# Side-chain substitutions in a minibinder against Cas2

The binder covered an exposed stretch of β-sheet, with its flanking helices and loops, on CRISPR-associated endoribonuclease Cas2 2 from Chloroflexus aurantiacus. The first strand of this 74-residue minibinder paired with the edge of the target's sheet, while its two helices lay against a mix of hydrophobic and polar side chains.

Target sequence: MQCLVIYDIPNDRARQRVADACLDYGLQRIQYSAFAGNLSRTHQRALFGEITRRVKGHTANVQLFVFDSKTWSDRRILEQQYDDA

Starting binder: SEKEARRRVALRHIAIFEHLLDAAGPDAHAIWYLQDMYRDPGGEVRVIVKETSGNAKEVIRALIRKFEEDIARL

Structure prediction before any mutation:
């Protein structure tokens, strides 16, 4: 399943620790405060739990969105059309 | 300002989901995990944790509405 992690974390250290967790799970940064990649259901829950631990005590908004790979691929086609315009 | 920077990032995130909304098939399925931690005016830390699943277009629309509400409060 394709996953997208998006966050808004003002504290620099907590934000870096969340980015590190995304990288540890094999996700790739796609833009500022956004990571994408494929995760099993077990790993989706594990990553979300790890992020929860890393932001404890800090202002944080974190979203993990899970969807099919076709939607992700088709999204890229639309983005390329916008970028070429 | 810090508020302007957060608004700009949130708008860029909305754009990702608008592209996903356009790309998603009518029968596609999605899961949305949300964690929102903030300090209320009384100084208490608040944690909201939600999981939503269902039709991908409906889930993405709900997610976009959440972002728009968050931006409106900046």
């Amino acid at each position: 399943m394709q996953c997208l992690v998006i966050y808004d974390i003002p504290n620099d250290r907590a934000r870096q620790r969340v980015a590190d967790a995304c990288l540890d799970y094999g996700l790739q940064r796609i833009q500022y405060s956004a990571f994408a990649g494929n995760l099993s259901r077990t790993h989706q829950r594990a990553l979300f739990g790890e992020i929860t631990r890393r932001v404890k005590g800090h202002t944080a908004n974190v979203q993990l969105f899970v969807f099919d790979s076709k939607t992700w691929s088709d999204r890229r086609i639309l983005e390329q059309q916008y970028d070429d315009a | 300002s810090e508020k302007e920077a957060r608004r700009r990032v949130a708008l860029r995130h909305i754009a990702i989901f608008e592209h996903l909304l356009d790309a998603a098939g009518p029968d596609a399925h999605a899961i949305w995990y949300l964690q929102d931690m903030y300090r209320d005016p009384g100084g208490e830390v608040r944690v909201i944790v939600k999981e939503t699943s269902g039709n991908a277009k409906e889930v993405i629309r709900a997610l976009i509405r959440k972002f728009e509400e968050d931006i409106a409060r900046l």

All structures and binding outcomes here came from computation, not experiment. Each trial made substitutions in the running best binder and was compared with it.

## Trial 1: V9->T

Binder V9, in the first helix, rested against target Y32. Replacing it with threonine left predicted binding about the same, and the starting design remained the running best. T9 still met target Y32, probably because threonine has much the same branched shape as valine.

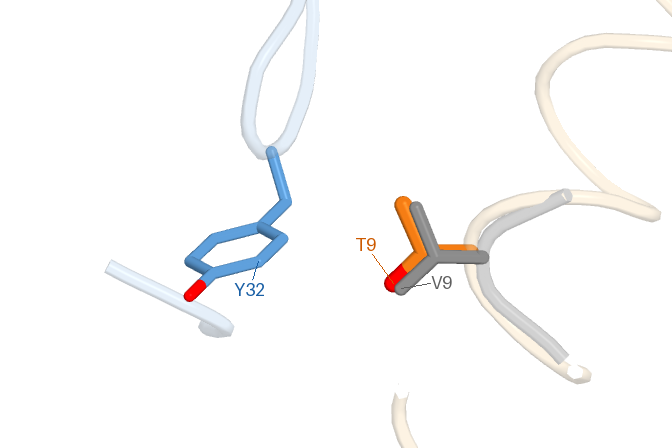
V9->T beside target Y32, with the old side chain gray, the new one orange and target residues blue. These views use one predicted model apiece and draw its polar contacts as dashes; the text follows the consensus of the predictions, so the two can differ.

## Trial 2: Y33->L

In the pairing strand, binder Y33 lay against target F48, L64 and V66. The leucine variant was predicted to bind worse and was dropped. L33 kept the backbone hydrogen bond to target L64 and still touched F48, but lost V66. The aromatic ring probably covered this hydrophobic patch more fully.

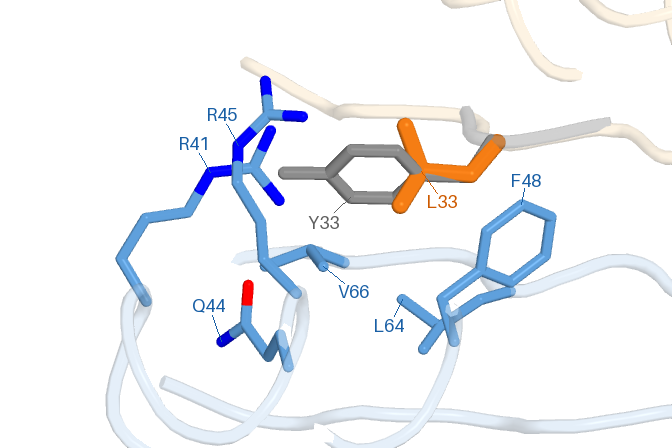
Y33->L among target R45, F48, L64 and V66.

## Trial 3: I16->L, I31->V and D36->N

Binder I16, in the first helix, touched target Q31. On the strand, I31 paired with target V66 and D36 met target N61. This combination underperformed severely in silico and was discarded. The variant could not be placed reliably on the target, so no contacts explain why such conservative changes cost so much.

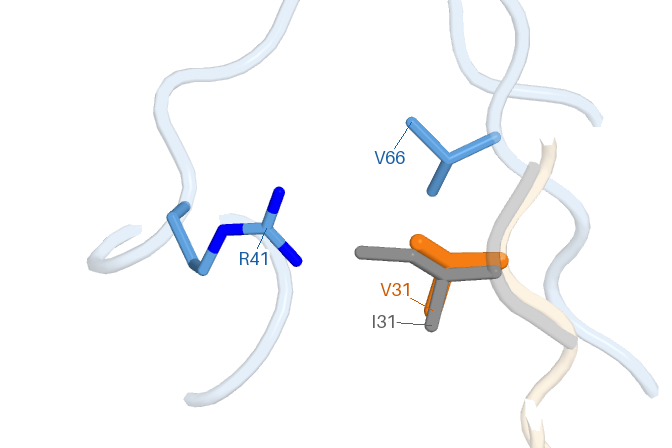
I31->V near target R41 and V66.

## Trial 4: W32->L and Q35->V

On the binder strand, W32 hydrogen-bonded to target Q63, while Q35 touched target F48 and paired with the backbone of V62. Predicted binding was stronger with these substitutions, and the variant became the running best.

L32 stayed against target Q63 without the hydrogen bond. V35 preserved the pairing and nestled against both target F48 and V62. Valine favors strands and plausibly suited these nonpolar neighbors better than glutamine, although neither substitution was tested alone.

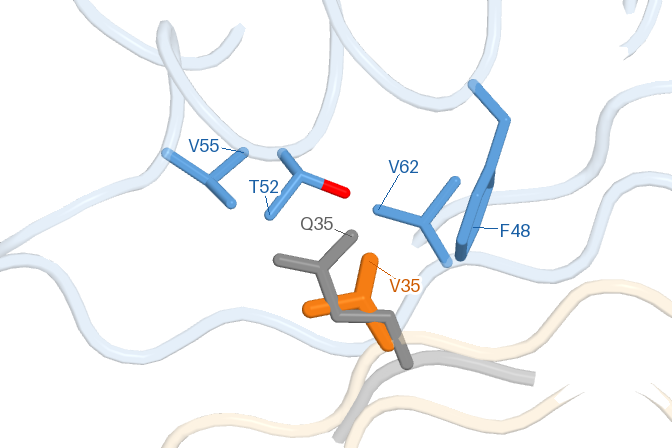
Q35->V with target F48, T52, V55 and V62.

## Trial 5: M37->I and N55->P

Binder M37 touched target V55 and K56 and paired with the backbone of A60. Binder N55, in a loop, had no lasting target contact. The variant performed on a par with the running best in silico and was not kept. I37 retained target V55 and A60 while trading K56 for H58 and T59, apparently an even exchange. P55 stayed off the interface.

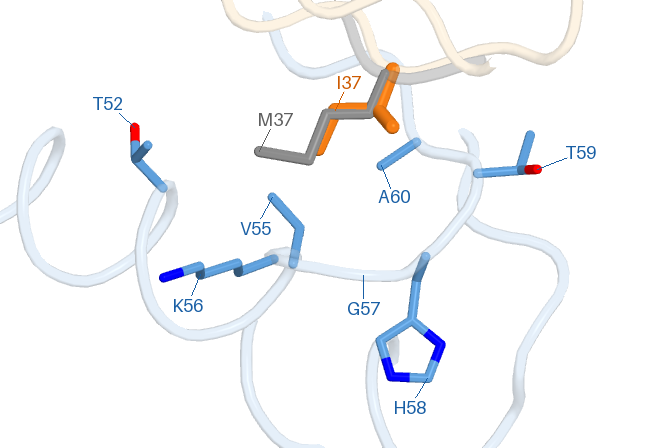
M37->I beside target V55, K56, H58, T59 and A60.

## Trial 6: H19->S, G54->K and N55->P

Binder H19, in the first helix, leaned on target E79, whereas binder loop residues G54 and N55 had no regular partner. Predicted binding was far weaker, and the running best stood.

The binder shifted, with S19 hydrogen-bonding to the backbone of target R76 and I77. Binder R6 lost its salt bridge to target D8, and binder H13 left target I6. Neither new loop residue engaged the target. Removing a flexible glycine beside a new proline may have strained the loop, but the cause was not isolated.

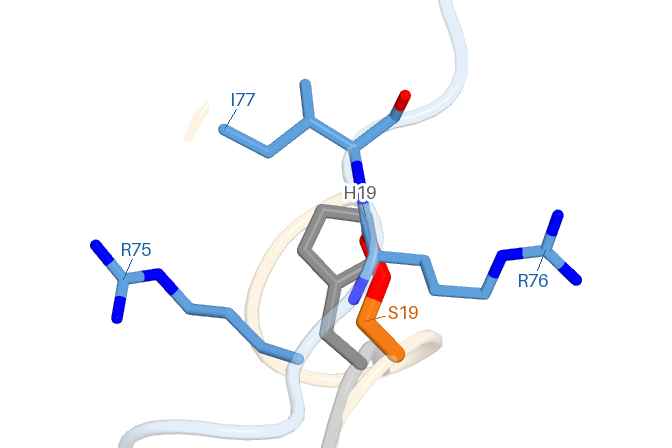
H19->S near target R75, R76 and I77, with the old binder laid onto the new pose.

## Trial 7: M37->I, K66->S and D70->A

Binder M37 lay against target V55 and K56. In the second helix, K66 grazed target N61 and D70 had no stable partner. Predicted binding hardly moved, so nothing was carried forward. I37 again reached target H58 and T59, S66 made no lasting contact, and A70 only brushed target N61. The two charges that were removed may have contributed little in this design.

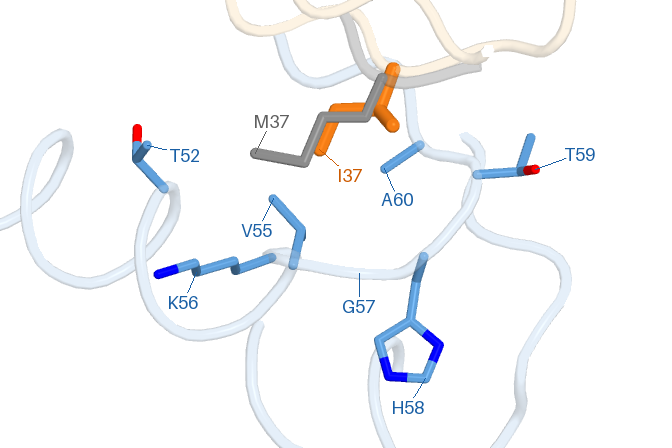
M37->I with target T52 and the stretch from V55 to A60.

## Trial 8: H29->R, M37->I and K66->S

Binder H29, in the loop before the strand, skimmed target V66 and F67. M37 met target V55 and K56, and K66 lightly touched target N61. The result was a tie in silico, leaving the running best in place. R29 stayed as peripheral as histidine, I37 repeated its exchange of neighbors, and S66 found no partner, which may explain the lack of change.

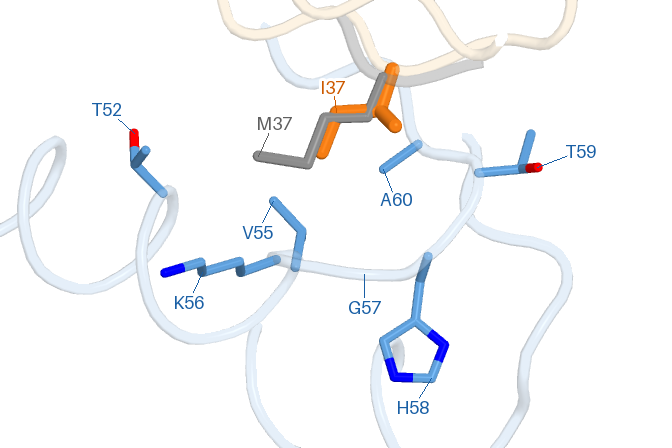
M37->I alongside target V55, K56, H58 and T59.

## Trial 9: V9->T, F17->L and L34->P

In the binder's first helix, V9 touched target Y32 and F17 sat on target L4, I6 and F65. Strand residue L34 made glancing contact with target F48, V62 and Q63. The variant was predicted to bind about equally well and was set aside.

T9 and P34 touched the target only lightly, and L17 just reached target I6. The large ring at binder position 17 thus seemed dispensable, though gains and losses could have canceled.

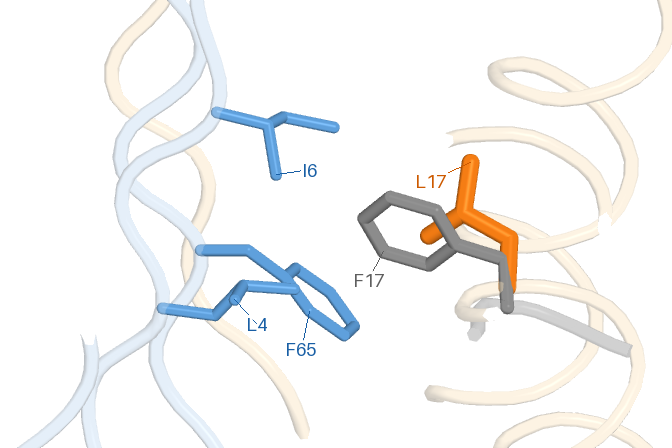
F17->L facing target L4, I6 and F65.

## Trial 10: I16->N

Binder I16 rested on target Q31 from the middle of the first helix. With asparagine there, the design was predicted to bind far worse and was rejected.

N16 formed a backbone hydrogen bond with target Q81, while binder R6, V9 and H13 lost their respective contacts with target D8, Y32 and I6. A hydrophobic side chain here probably helped seat the whole helix, a role poorly suited to polar asparagine, which is also a weak helix former.

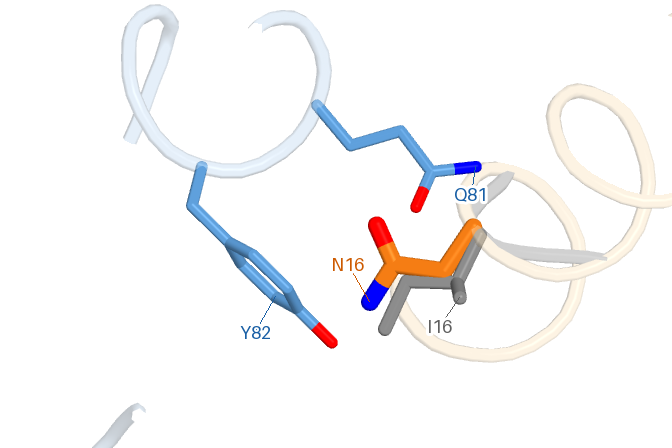
I16->N near target Q81 and Y82, with the old binder laid onto the new pose.

## Trial 11: V9->T, F17->L and H19->S

Along the binder's first helix, V9 met target Y32, F17 covered target L4, I6 and F65, and H19 touched target E79. This variant outperformed the running best in silico and replaced it.

S19 settled against target R75 and binder A23 gained target T71, while T9 and L17 made only light contacts. The difference from trial 9 could reflect serine at 19, the absence of a strand-disrupting proline at 34, or both. Trial 6 had also included H19->S, so serine was no guarantee of a gain.

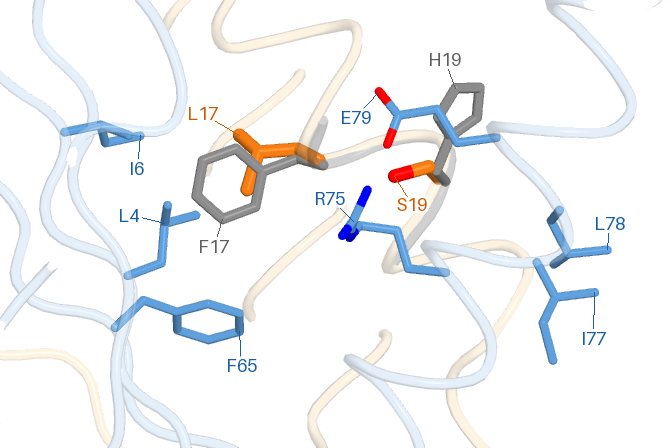
H19->S and F17->L with target L4, I6, F65, R75 and E79.

## Trial 12: L63->G

Binder L63, in the second helix, made only marginal contact with target Q63. The glycine variant was predicted to bind better and became the running best.

G63 formed a backbone hydrogen bond with target Q63. Farther away, binder H13 gained a hydrogen bond to the backbone of target Y7, and binder R6 reached target P10. Glycine usually destabilizes helices, but removing bulk here may have let the binder settle closer to the sheet.

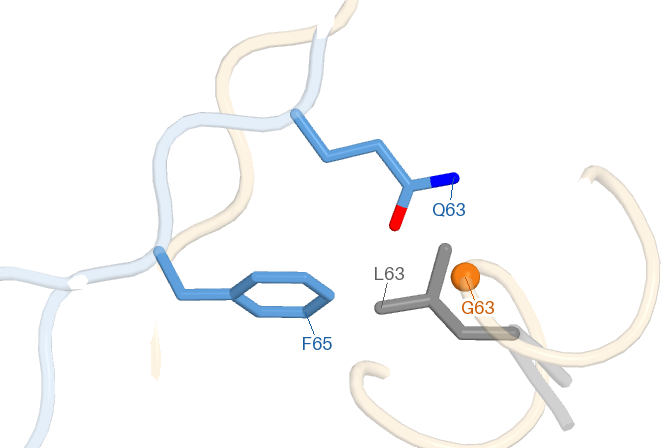
L63->G opposite target Q63 and F65.

## Trial 13: I16->L, L32->Q and M37->Y

Binder I16 touched target Q31, L32 lay on target Q63 and F65, and M37 met target V55 and K56. No clear change in predicted binding followed, and the substitutions were not retained.

L16 contacted target L4, Q32 hydrogen-bonded to target Q63 while keeping F65, and Y37 spread across target V55, K56, H58 and T59. Leucine's tolerance here fits a preference for hydrophobic residues at 16 and suggests that it was not solely responsible for trial 3.

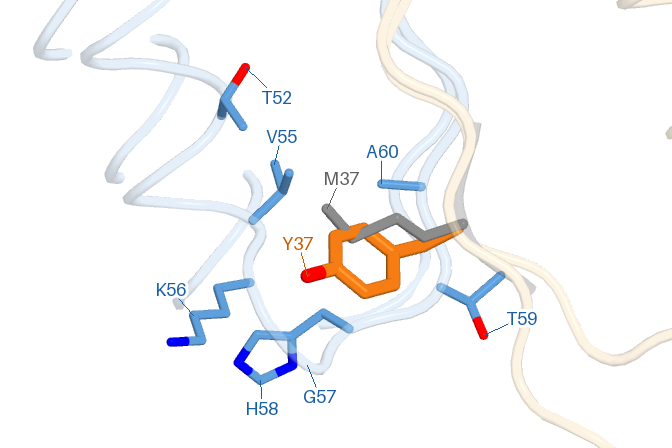
M37->Y beside target V55, K56, H58 and T59.

## Trial 14: A5->R, M37->I and K66->S

Binder A5, early in the first helix, had no lasting target contact. M37 touched target V55 and K56, and K66 skimmed target N61 and Q63. Predicted binding was slightly stronger, enough to make this the running best.

R5 brushed target Y32, I37 met target V55, H58 and T59, and S66 hydrogen-bonded to target N61. That bond had been absent in trials 7 and 8, so the intervening L63->G may have brought serine within reach. The small gain cannot be assigned to any one substitution.

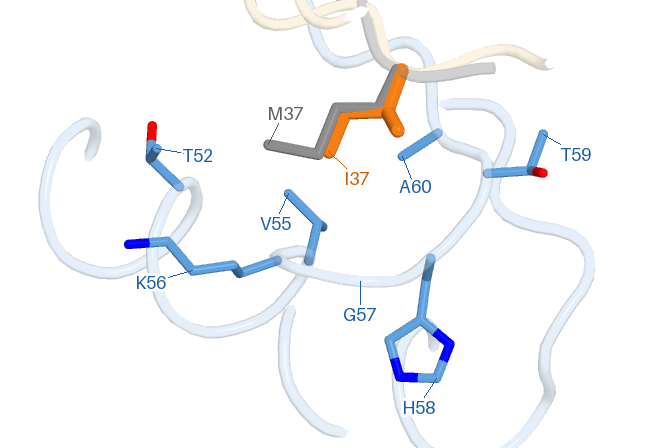
M37->I amid target V55, H58, T59 and A60.

## Trial 15: H13->L, H29->K and D70->I

Binder H13 touched target I6 and hydrogen-bonded to the backbone of Y7 and S33. H29 grazed target V66, F67 and D68, and D70 now hydrogen-bonded to target N61. The variant roughly matched the running best in silico and was not adopted.

L13 lay against target I6, Y7 and D8, I70 met target D8 and N61, and K29 remained peripheral. New packing may have offset the lost hydrogen bonds.

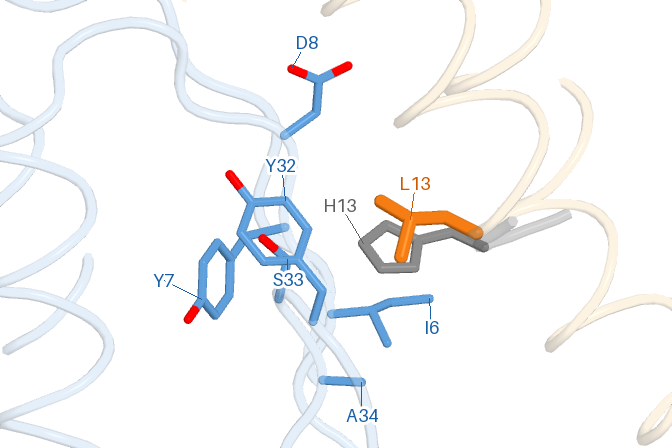
H13->L among target I6, Y7, D8 and S33.

## Trial 16: L34->G and D70->I

Binder L34, on the strand, touched target Q63, and D70 hydrogen-bonded to target N61. Predicted binding was essentially unchanged, so the running best stayed. G34 only skimmed target F48 and V62, while I70 again lay against target D8 and N61. Either both old side chains mattered little or the effects balanced.

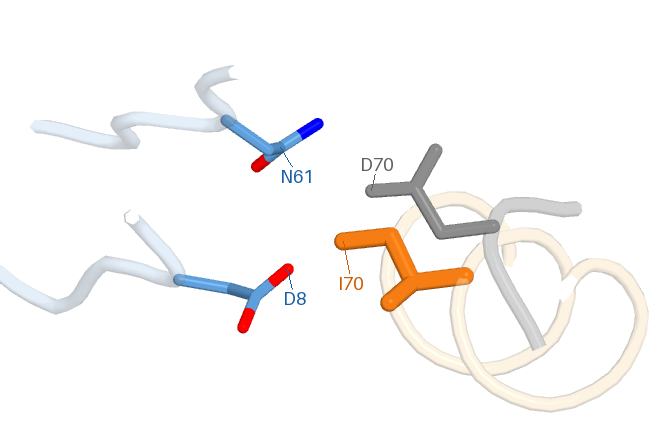
D70->I next to target D8 and N61.

## The overall best design

The design from trial 14 was the overall best, with a confidently modeled interface and far stronger predicted binding than the start. It carried A5->R, V9->T, F17->L, H19->S, W32->L, Q35->V, M37->I, L63->G and K66->S.

Final binder: SEKERRRRTALRHIAILESLLDAAGPDAHAILYLVDIYRDPGGEVRVIVKETSGNAKEVIRAGIRSFEEDIARL

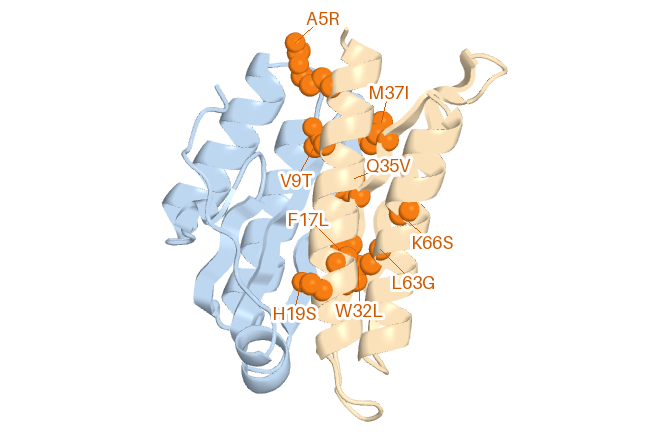
The whole final complex, with the target pale blue, the binder pale orange and side chains that differ from the start as orange spheres.

## What this target wants from a binder

The predictions favored a strand whose positions 31, 33, 35 and 37 paired with the backbone of target V66, L64, V62 and A60. Beside target F48, tyrosine was preferred to leucine at binder position 33, and valine at 35 did well together with leucine at 32. Position 37 accepted methionine, isoleucine or tyrosine.

In the first helix, the favored arrangement had a hydrophobic residue at 16, R6 in a salt bridge with target D8, H13 against target I6, and L20 among target F67, T71, W72 and R75. In the second, binder F67 covered target I6, N61 and Q63, and glycine was preferred to leucine at 63. Binder positions 9, 29, 34 and 70 appeared permissive.

The predictions argued against asparagine at 16 and leucine at 33, and against two combinations: I16->L with I31->V and D36->N, and H19->S with G54->K and N55->P. New hydrogen bonds at the rim of the site did not make up for unseating the first helix.